# Interface mutations in a nanobody designed against an antitoxin

Target antitoxin, possibly a single domain of it: MDWQERIVVNPDILVGKPVIRGTRLAVEFIIDLLAEGWSEPEVLRNYPGITREDIQACLRYASELLKAERVYPLSV

Starting nanobody (VHH): QLQLVESGGGLVQAGGSMRLSCAASRNIEDLLVGWHRQAPGKQRELVAKILDDETTYADSVKGRFTISRDNTKNTVYLQMNSLKVEDTAVYYCAAFDDYYYKPYWGQGTQVTVSS

The predicted pose of the binder on its target:
């Protein structure tokens, strides 16, 4: 399964925040856990229903958002 | 506060079938529920999950395993067909209550697939 298929937006779940498919776990929540120093095994133990690939998909999703937010110079 | 008890594991020959059951101590209709497995020396991995009747499977079991639930019995099932030696593991029932951010794990049931 490609990483894009692991992240879904449903307006009825968390007001349309991106979540991991088949869960109500927000991408931003997973990223926050990693930023607080949680290891991948620790996340998987405490949040059943997700995989290592789902965690990686959260990171890839964030990376792609940062690339899309890059501002290009106007007429230099 | 939520107890999960697995049953139905045991020894089975490759190509065979087995059904695991997970009895919950209370209603689990609104929870994310699933099956994980851990082979010796390996990390625990998700096998199947169900949330609001949407099912998801690990690639290694697609077409062979089916997760289902009976909310009137507070029970989740894993039907395992066409079993392979590689399916040998301890199988854990799991639930996640995203209201309390609390995971629940069963104690596990051993499945051994012999060639």
């Amino acid at each position: 399964m490609d990483w894009q298929e692991r992240i879904v937006v449903n307006p009825d779940i968390l007001v349309g925040k991106p979540v991991i498919r088949g869960t109500r776990l927000a991408v931003e929540f997973i990223i926050d856990l990693l930023a607080e120093g949680w290891s991948e095994p620790e996340v998987l133990r405490n949040y059943p229903g997700i995989t290592r690939e789902d965690i990686q998909a959260c990171l890839r999703y964030a990376s792609e958002l940062l690339k899309a937010e890059r501002v290009y110079p106007l007429s230099v | 506060q939520l107890q999960l008890v697995e049953s139905g594991g045991g020894l089975v020959q490759a190509g065979g079938s087995m059904r695991l059951s997970c009895a919950a101590s209370r209603n689990i209709e609104d929870l994310l529920v699933g099956w994980h497995r851990q082979a010796p020396g390996k990390q625990r991995e998700l096998v199947a999950k169900i949330l609001d009747d949407e099912t998801t499977y690990a690639d290694s079991v697609k077409g062979r395993f089916t997760i289902s639930r009976d909310n009137t019995k507070n029970t989740v099932y894993l039907q395992m067909n066409s079993l392979k030696v590689e399916d040998t593991a301890v199988y854990y029932c799991a639930a996640f209550d995203d209201y309390y951010y609390k995971p629940y794990w069963g104690q596990g049931t051993q499945v051994t697939v012999s060639s």

The modelled site consists mainly of two target loops, Ile20 to Leu25 and Tyr47 to Thr51, with neighbouring helical residues that include Phe29, Arg45 and Asn46. Numbering is sequential along each chain rather than by an antibody scheme. None of these binders has been made or assayed; all structures and binding effects are computed.

## Tyrosine in place of Asp52

The first candidate puts tyrosine in place of the binder's Asp52, in CDR2. The starting design has no reliable placement on the target, so the aspartate's contacts are unknown. The mutation is predicted to reduce affinity. This candidate cannot be placed either, leaving the loss unexplained.

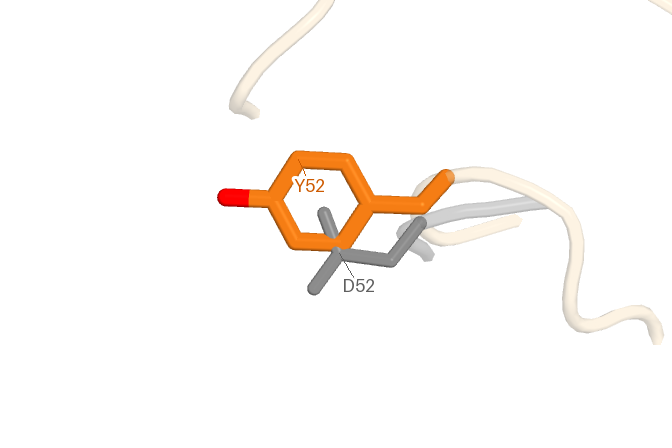
Tyrosine (orange) in place of Asp52 (gray), with the old binder laid onto the new pose and no target residue (otherwise blue) near enough to draw. Dashes in these pictures mark polar contacts in a single prediction; some don't hold up in repeat predictions, and the text doesn't count them.

## Glutamate in place of Asp98

Glutamate replaces Asp98 in CDR3, whose contacts are likewise undefined. For binding to the target, the mutation is predicted to be beneficial, and it is carried forward in the new best design so far. The binder now takes a defined position, with Glu98 resting against target Arg24, forming a salt bridge with it and hydrogen bonding to its backbone. The extra methylene probably gives the carboxylate the reach it needs.

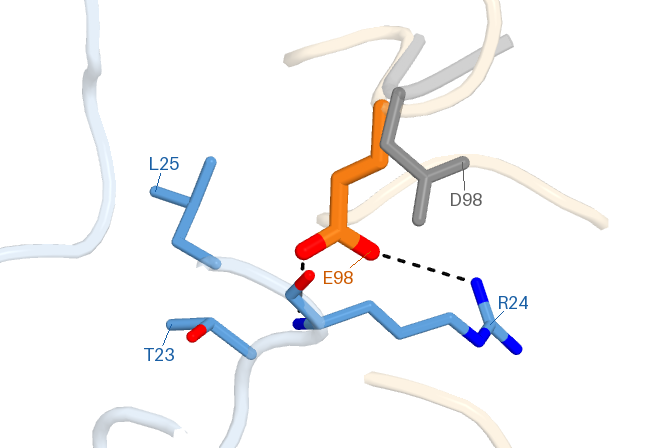
Glutamate in place of Asp98, beside target Thr23, Arg24 and Leu25.

## Glutamate in place of Pro103

Pro103 in CDR3, which lies against target Asn46 and Pro48, becomes glutamate. The predicted result is far worse than the best design so far. No dependable pose remains, perhaps because a flexible, charged residue supplies neither proline's nonpolar ring nor its backbone restraint.

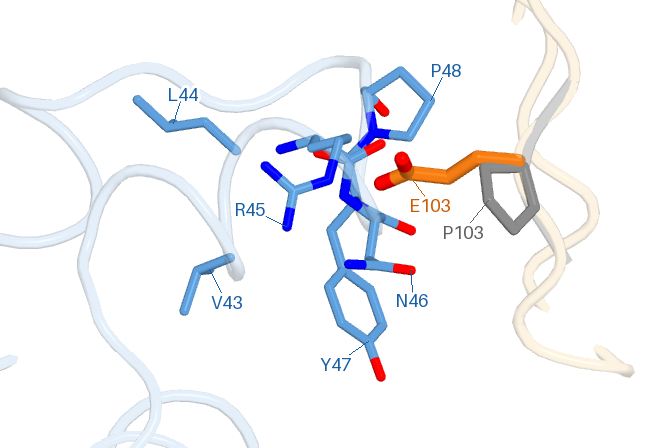
Glutamate in place of Pro103, laid onto the earlier pose near target Asn46, Tyr47 and Pro48.

## Phenylalanine in place of Leu51, glutamine in place of Phe96

This candidate enlarges Leu51 in CDR2, which contacts target Gly22, Thr23 and Arg24, and puts an amide at Phe96 in CDR3, which meets target Leu25, Tyr47 and Pro48. The pair is predicted to reduce affinity sharply, and the placement becomes uncertain. Crowding at one loop or lost hydrophobic contact at the other could be responsible.

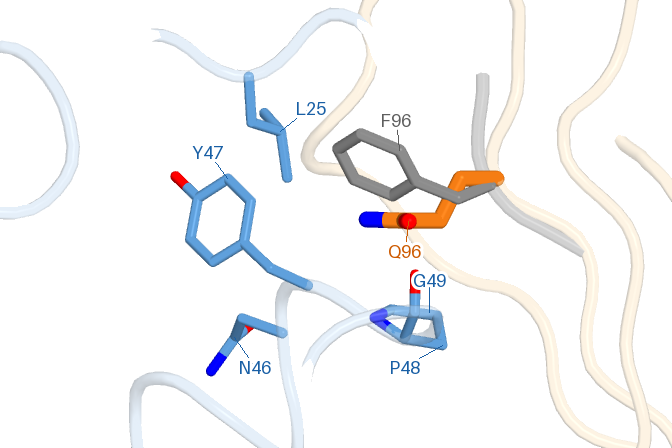
Glutamine in place of Phe96, laid onto the earlier pose near target Leu25, Tyr47 and Pro48.

## Glutamate in place of Leu32, glycine in place of Asp53

Leu32 in CDR1, which touches target Thr23, becomes glutamate, while Asp53 in CDR2, with no persistent target contact, becomes glycine. For binding, the combination is predicted to be very harmful. The complex is no longer well defined, and the added charge cannot be separated here from the added flexibility.

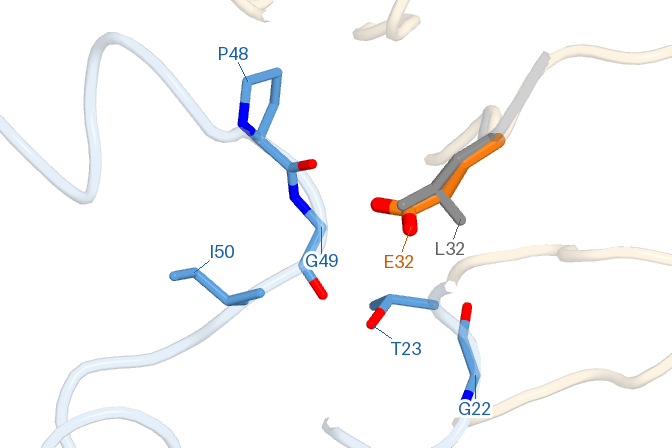
Glutamate in place of Leu32, laid onto the earlier pose near target Gly22, Thr23 and Pro48.

## Valine in place of Leu51, methionine in place of Glu54

Valine shortens Leu51, which sits against target Gly22 to Arg24, and methionine replaces Glu54 in CDR2, which only grazes target Arg21 and Gly22. The computed outcome is worse, with no settled pose. Valine may fall short of the target loop, although the lost charge could also matter.

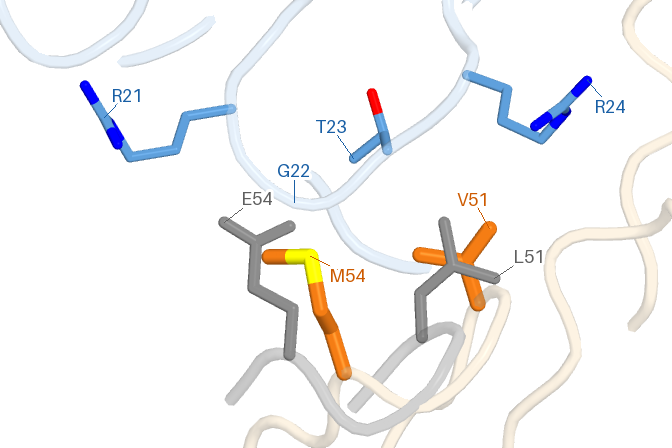
Valine in place of Leu51 and methionine in place of Glu54, with target Arg21 to Arg24.

## Glutamine in place of Glu98, isoleucine in place of Tyr101

Glutamine neutralizes Glu98, the salt-bridge partner of target Arg24, and isoleucine replaces Tyr101 in CDR3, which contacts target Phe29 and Tyr47. The variant is predicted to have much lower affinity and cannot be positioned reliably. Losing the charge pair, the aromatic packing or both is a plausible cause.

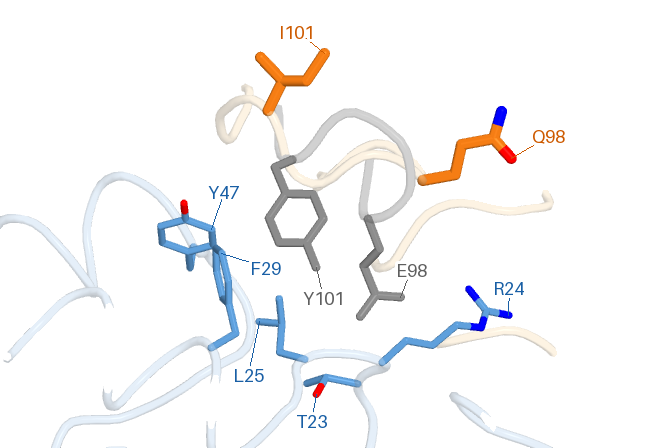
Glutamine in place of Glu98 and isoleucine in place of Tyr101, laid onto the earlier pose near target Arg24, Phe29 and Tyr47.

## Isoleucine in place of Leu51

Leu51, against target Gly22 to Arg24, is exchanged for its isomer. For binding, this is predicted to be strongly detrimental, and the pose becomes indeterminate. Size and hydrophobicity hardly change, so branching next to the backbone may fit this position poorly.

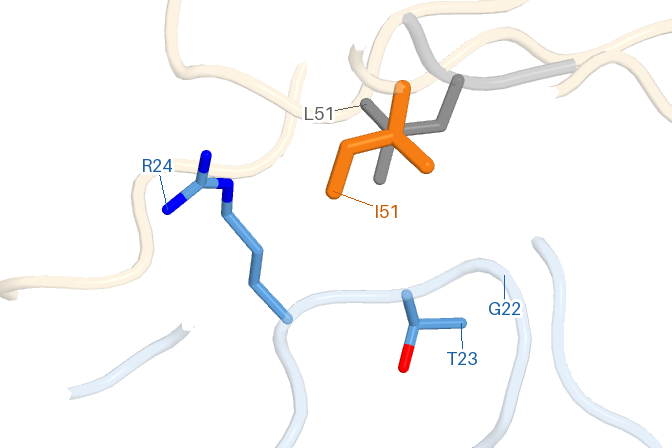
Isoleucine in place of Leu51, with target Gly22, Thr23 and Arg24.

## Phenylalanine in place of Leu31

Phenylalanine replaces Leu31, a CDR1 residue with no consistent target contact. The prediction is far worse, with no clear binding position. Interface contacts do not explain this; the ring might disturb the binder's own loops.

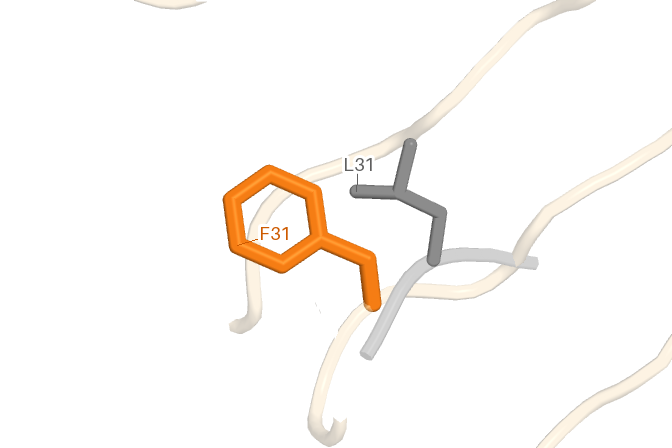
Phenylalanine in place of Leu31, with no target residue near enough to draw.

## Glutamine in place of Leu51

Glutamine introduces a polar amide where Leu51 meets target Gly22 to Arg24. The mutation is predicted to lower affinity greatly, and no trustworthy pose is found. Together with the earlier candidates, this suggests that the position needs both leucine's shape and its nonpolar character.

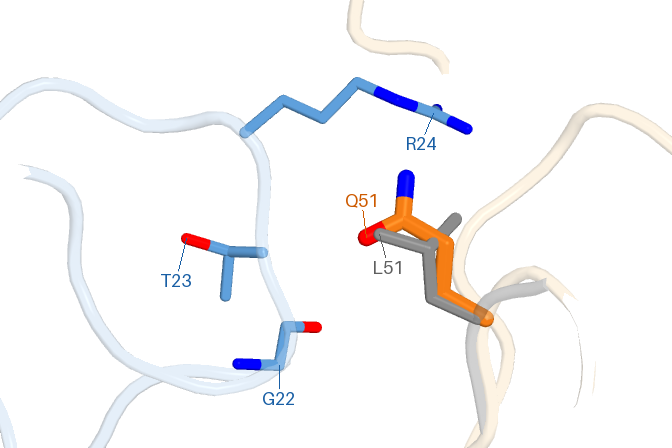
Glutamine in place of Leu51, laid onto the earlier pose beside target Gly22, Thr23 and Arg24.

## Glutamate in place of Leu32

Leu32, in contact with target Thr23, becomes glutamate with Asp53 left intact. For binding, the mutation is predicted to be very harmful on its own. The placement is again unresolved, possibly because a carboxylate is costly to bury against the target.

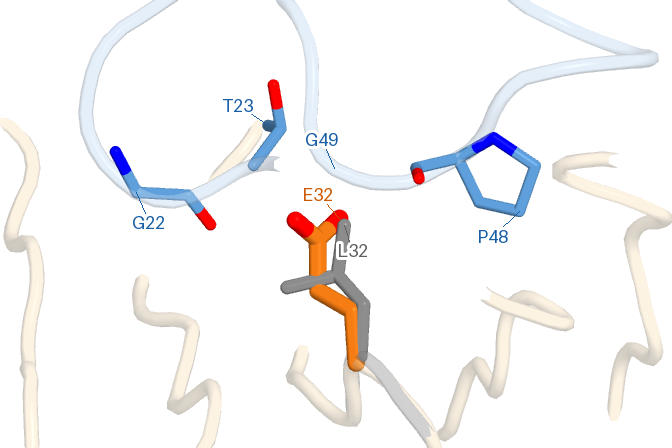
Glutamate in place of Leu32, laid onto the earlier pose near target Thr23, Pro48 and Gly49.

## Glutamine in place of Phe96

Glutamine alone replaces Phe96, which rests on target Leu25, Tyr47 and Pro48. The computed result is far worse. This mutation is enough to leave the pose undefined, probably because that hydrophobic patch needs a nonpolar partner.

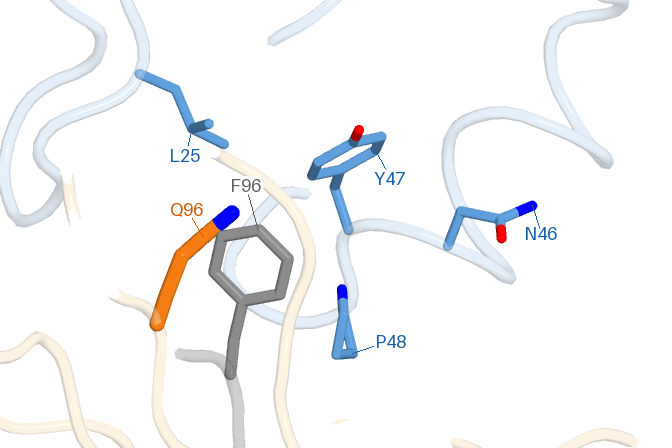
Glutamine in place of Phe96, with target Leu25, Tyr47 and Pro48.

## Glycine in place of Asp53, leucine in place of Phe96

Glycine replaces Asp53, which has no lasting target contact, and leucine replaces Phe96 on target Leu25, Tyr47 and Pro48. The pair is predicted to enhance affinity greatly, and both mutations join Glu98 in the best design so far.

Leu96 meets the same target residues as phenylalanine did, and Gly53 gains no steady contact. Leucine may fit the patch more comfortably, or glycine may relax the CDR2 turn. Neither mutation is examined alone, so neither can take the credit.

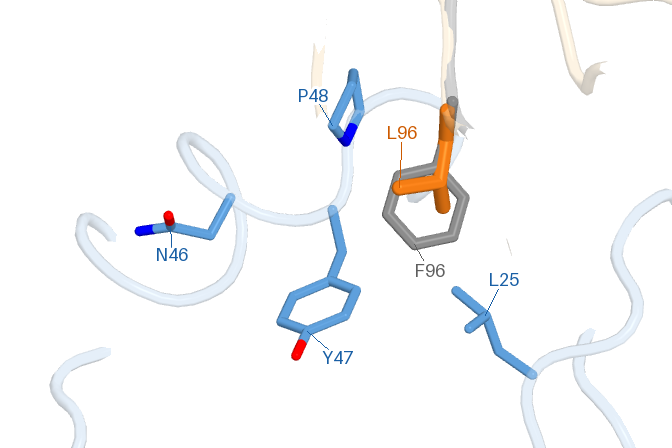
Leucine in place of Phe96, with target Leu25, Tyr47 and Pro48.

## Glutamine in place of Lys49, phenylalanine in place of Tyr101

Glutamine replaces Lys49 in CDR2, which hydrogen bonds to the backbone of target Arg21 and Gly49 and lies along target Gly22 and Gly49. Phenylalanine removes the hydroxyl of Tyr101, now against target Leu25, Phe29 and Tyr47. For binding, the pair is predicted to be very damaging, and the pose becomes unreliable. Glutamine may be too short to bridge the two loops, though the hydroxyl may also contribute.

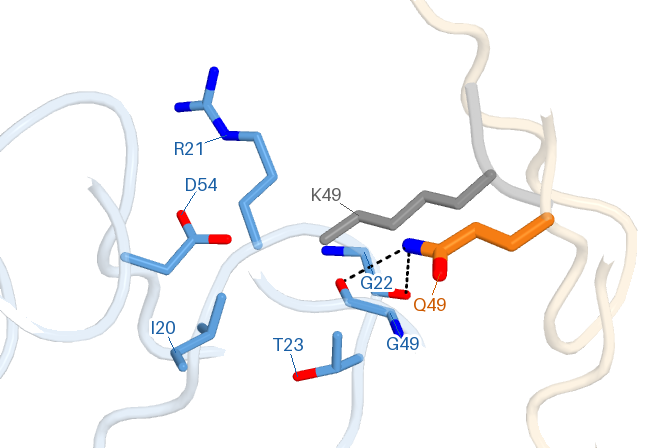
Glutamine in place of Lys49, with target Arg21, Gly22, Gly49 and Asp54.

## Leucine in place of Pro103

Pro103, still against target Asn46 and Pro48, becomes leucine. The predicted outcome is far worse, without a defined complex. Since both charged and hydrophobic replacements fare badly, proline's compact shape or rigidity is probably what matters.

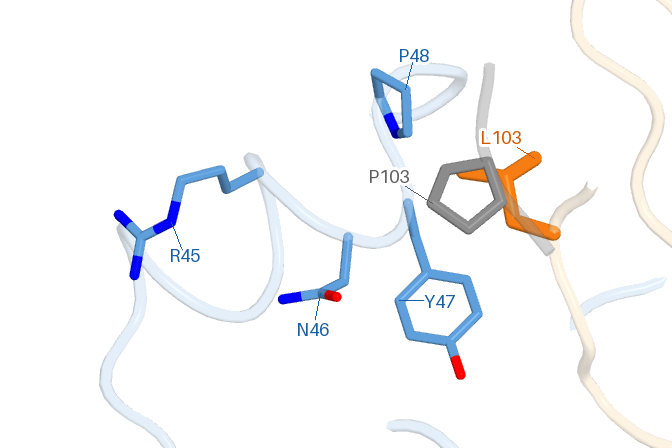
Leucine in place of Pro103, with target Arg45 to Pro48.

## Serine in place of Lys49, histidine in place of Thr56

Serine replaces Lys49, the link to the backbone of target Arg21 and Gly49, and histidine replaces Thr56 in CDR2, which brushes target Gly22. The variant is predicted to lose much affinity, and its position is uncertain. Serine is unlikely to span lysine's hydrogen bonds, but histidine's bulk cannot be ruled out as a cause.

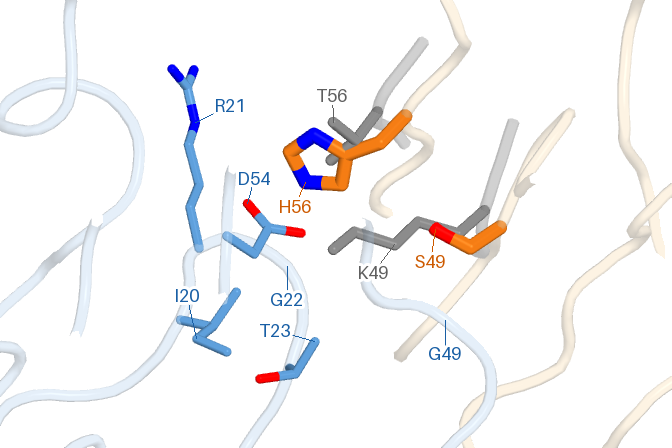
Serine in place of Lys49 and histidine in place of Thr56, with target Arg21, Gly22 and Gly49.

## Arginine in place of Ala94

Arginine replaces Ala94, which abuts target Pro48 from the base of CDR3. For binding, the mutation is predicted to be severely harmful. No credible pose emerges, probably because a long, charged side chain cannot fit where a methyl group sat.

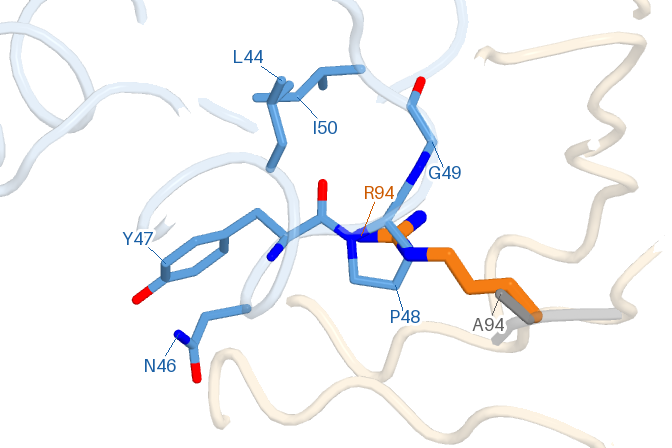
Arginine in place of Ala94, laid onto the earlier pose near target Tyr47, Pro48 and Gly49.

## The resulting design and what the target favors

The best design overall has glycine in place of Asp53, leucine in place of Phe96 and glutamate in place of Asp98. It is predicted to bind far better than the start, with moderate confidence in the modelled interface.

Final sequence: QLQLVESGGGLVQAGGSMRLSCAASRNIEDLLVGWHRQAPGKQRELVAKILDGETTYADSVKGRFTISRDNTKNTVYLQMNSLKVEDTAVYYCAALDEYYYKPYWGQGTQVTVSS

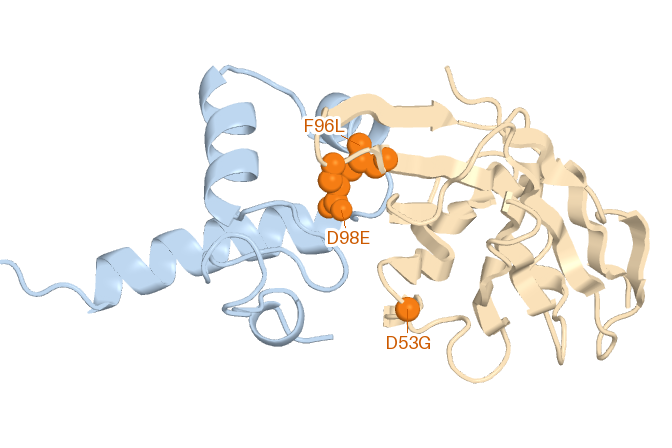
The whole final complex, with the target pale blue, the binder pale orange and side chains that differ from the start as orange spheres.

The predictions favor close, largely nonpolar packing around target Pro48, supplied by the binder's Ala94, Leu96 and Pro103 with framework His36 and Trp105. Trp105 also hydrogen bonds to the backbone of target Arg45. Binder Tyr101 covers target Leu25, Phe29 and Tyr47, while binder Leu46 meets target Gly49 and Thr51.

At the other loop, they favor leucines at binder positions 32 and 51 against target Thr23, and a long hydrogen-bond donor, Lys49, joining both loops. Acidic side chains suit target Arg24: in the final model, binder Asp52 makes the salt bridge, while Glu98 keeps its packing and backbone hydrogen bond.

The predictions argue against glutamate at binder position 32, glutamine at 96, arginine at 94 and phenylalanine at 31, and against replacing Leu51 or Pro103, even with another hydrophobic residue. Lys49 and Tyr101 also appear worth keeping, although that evidence comes only from paired mutations.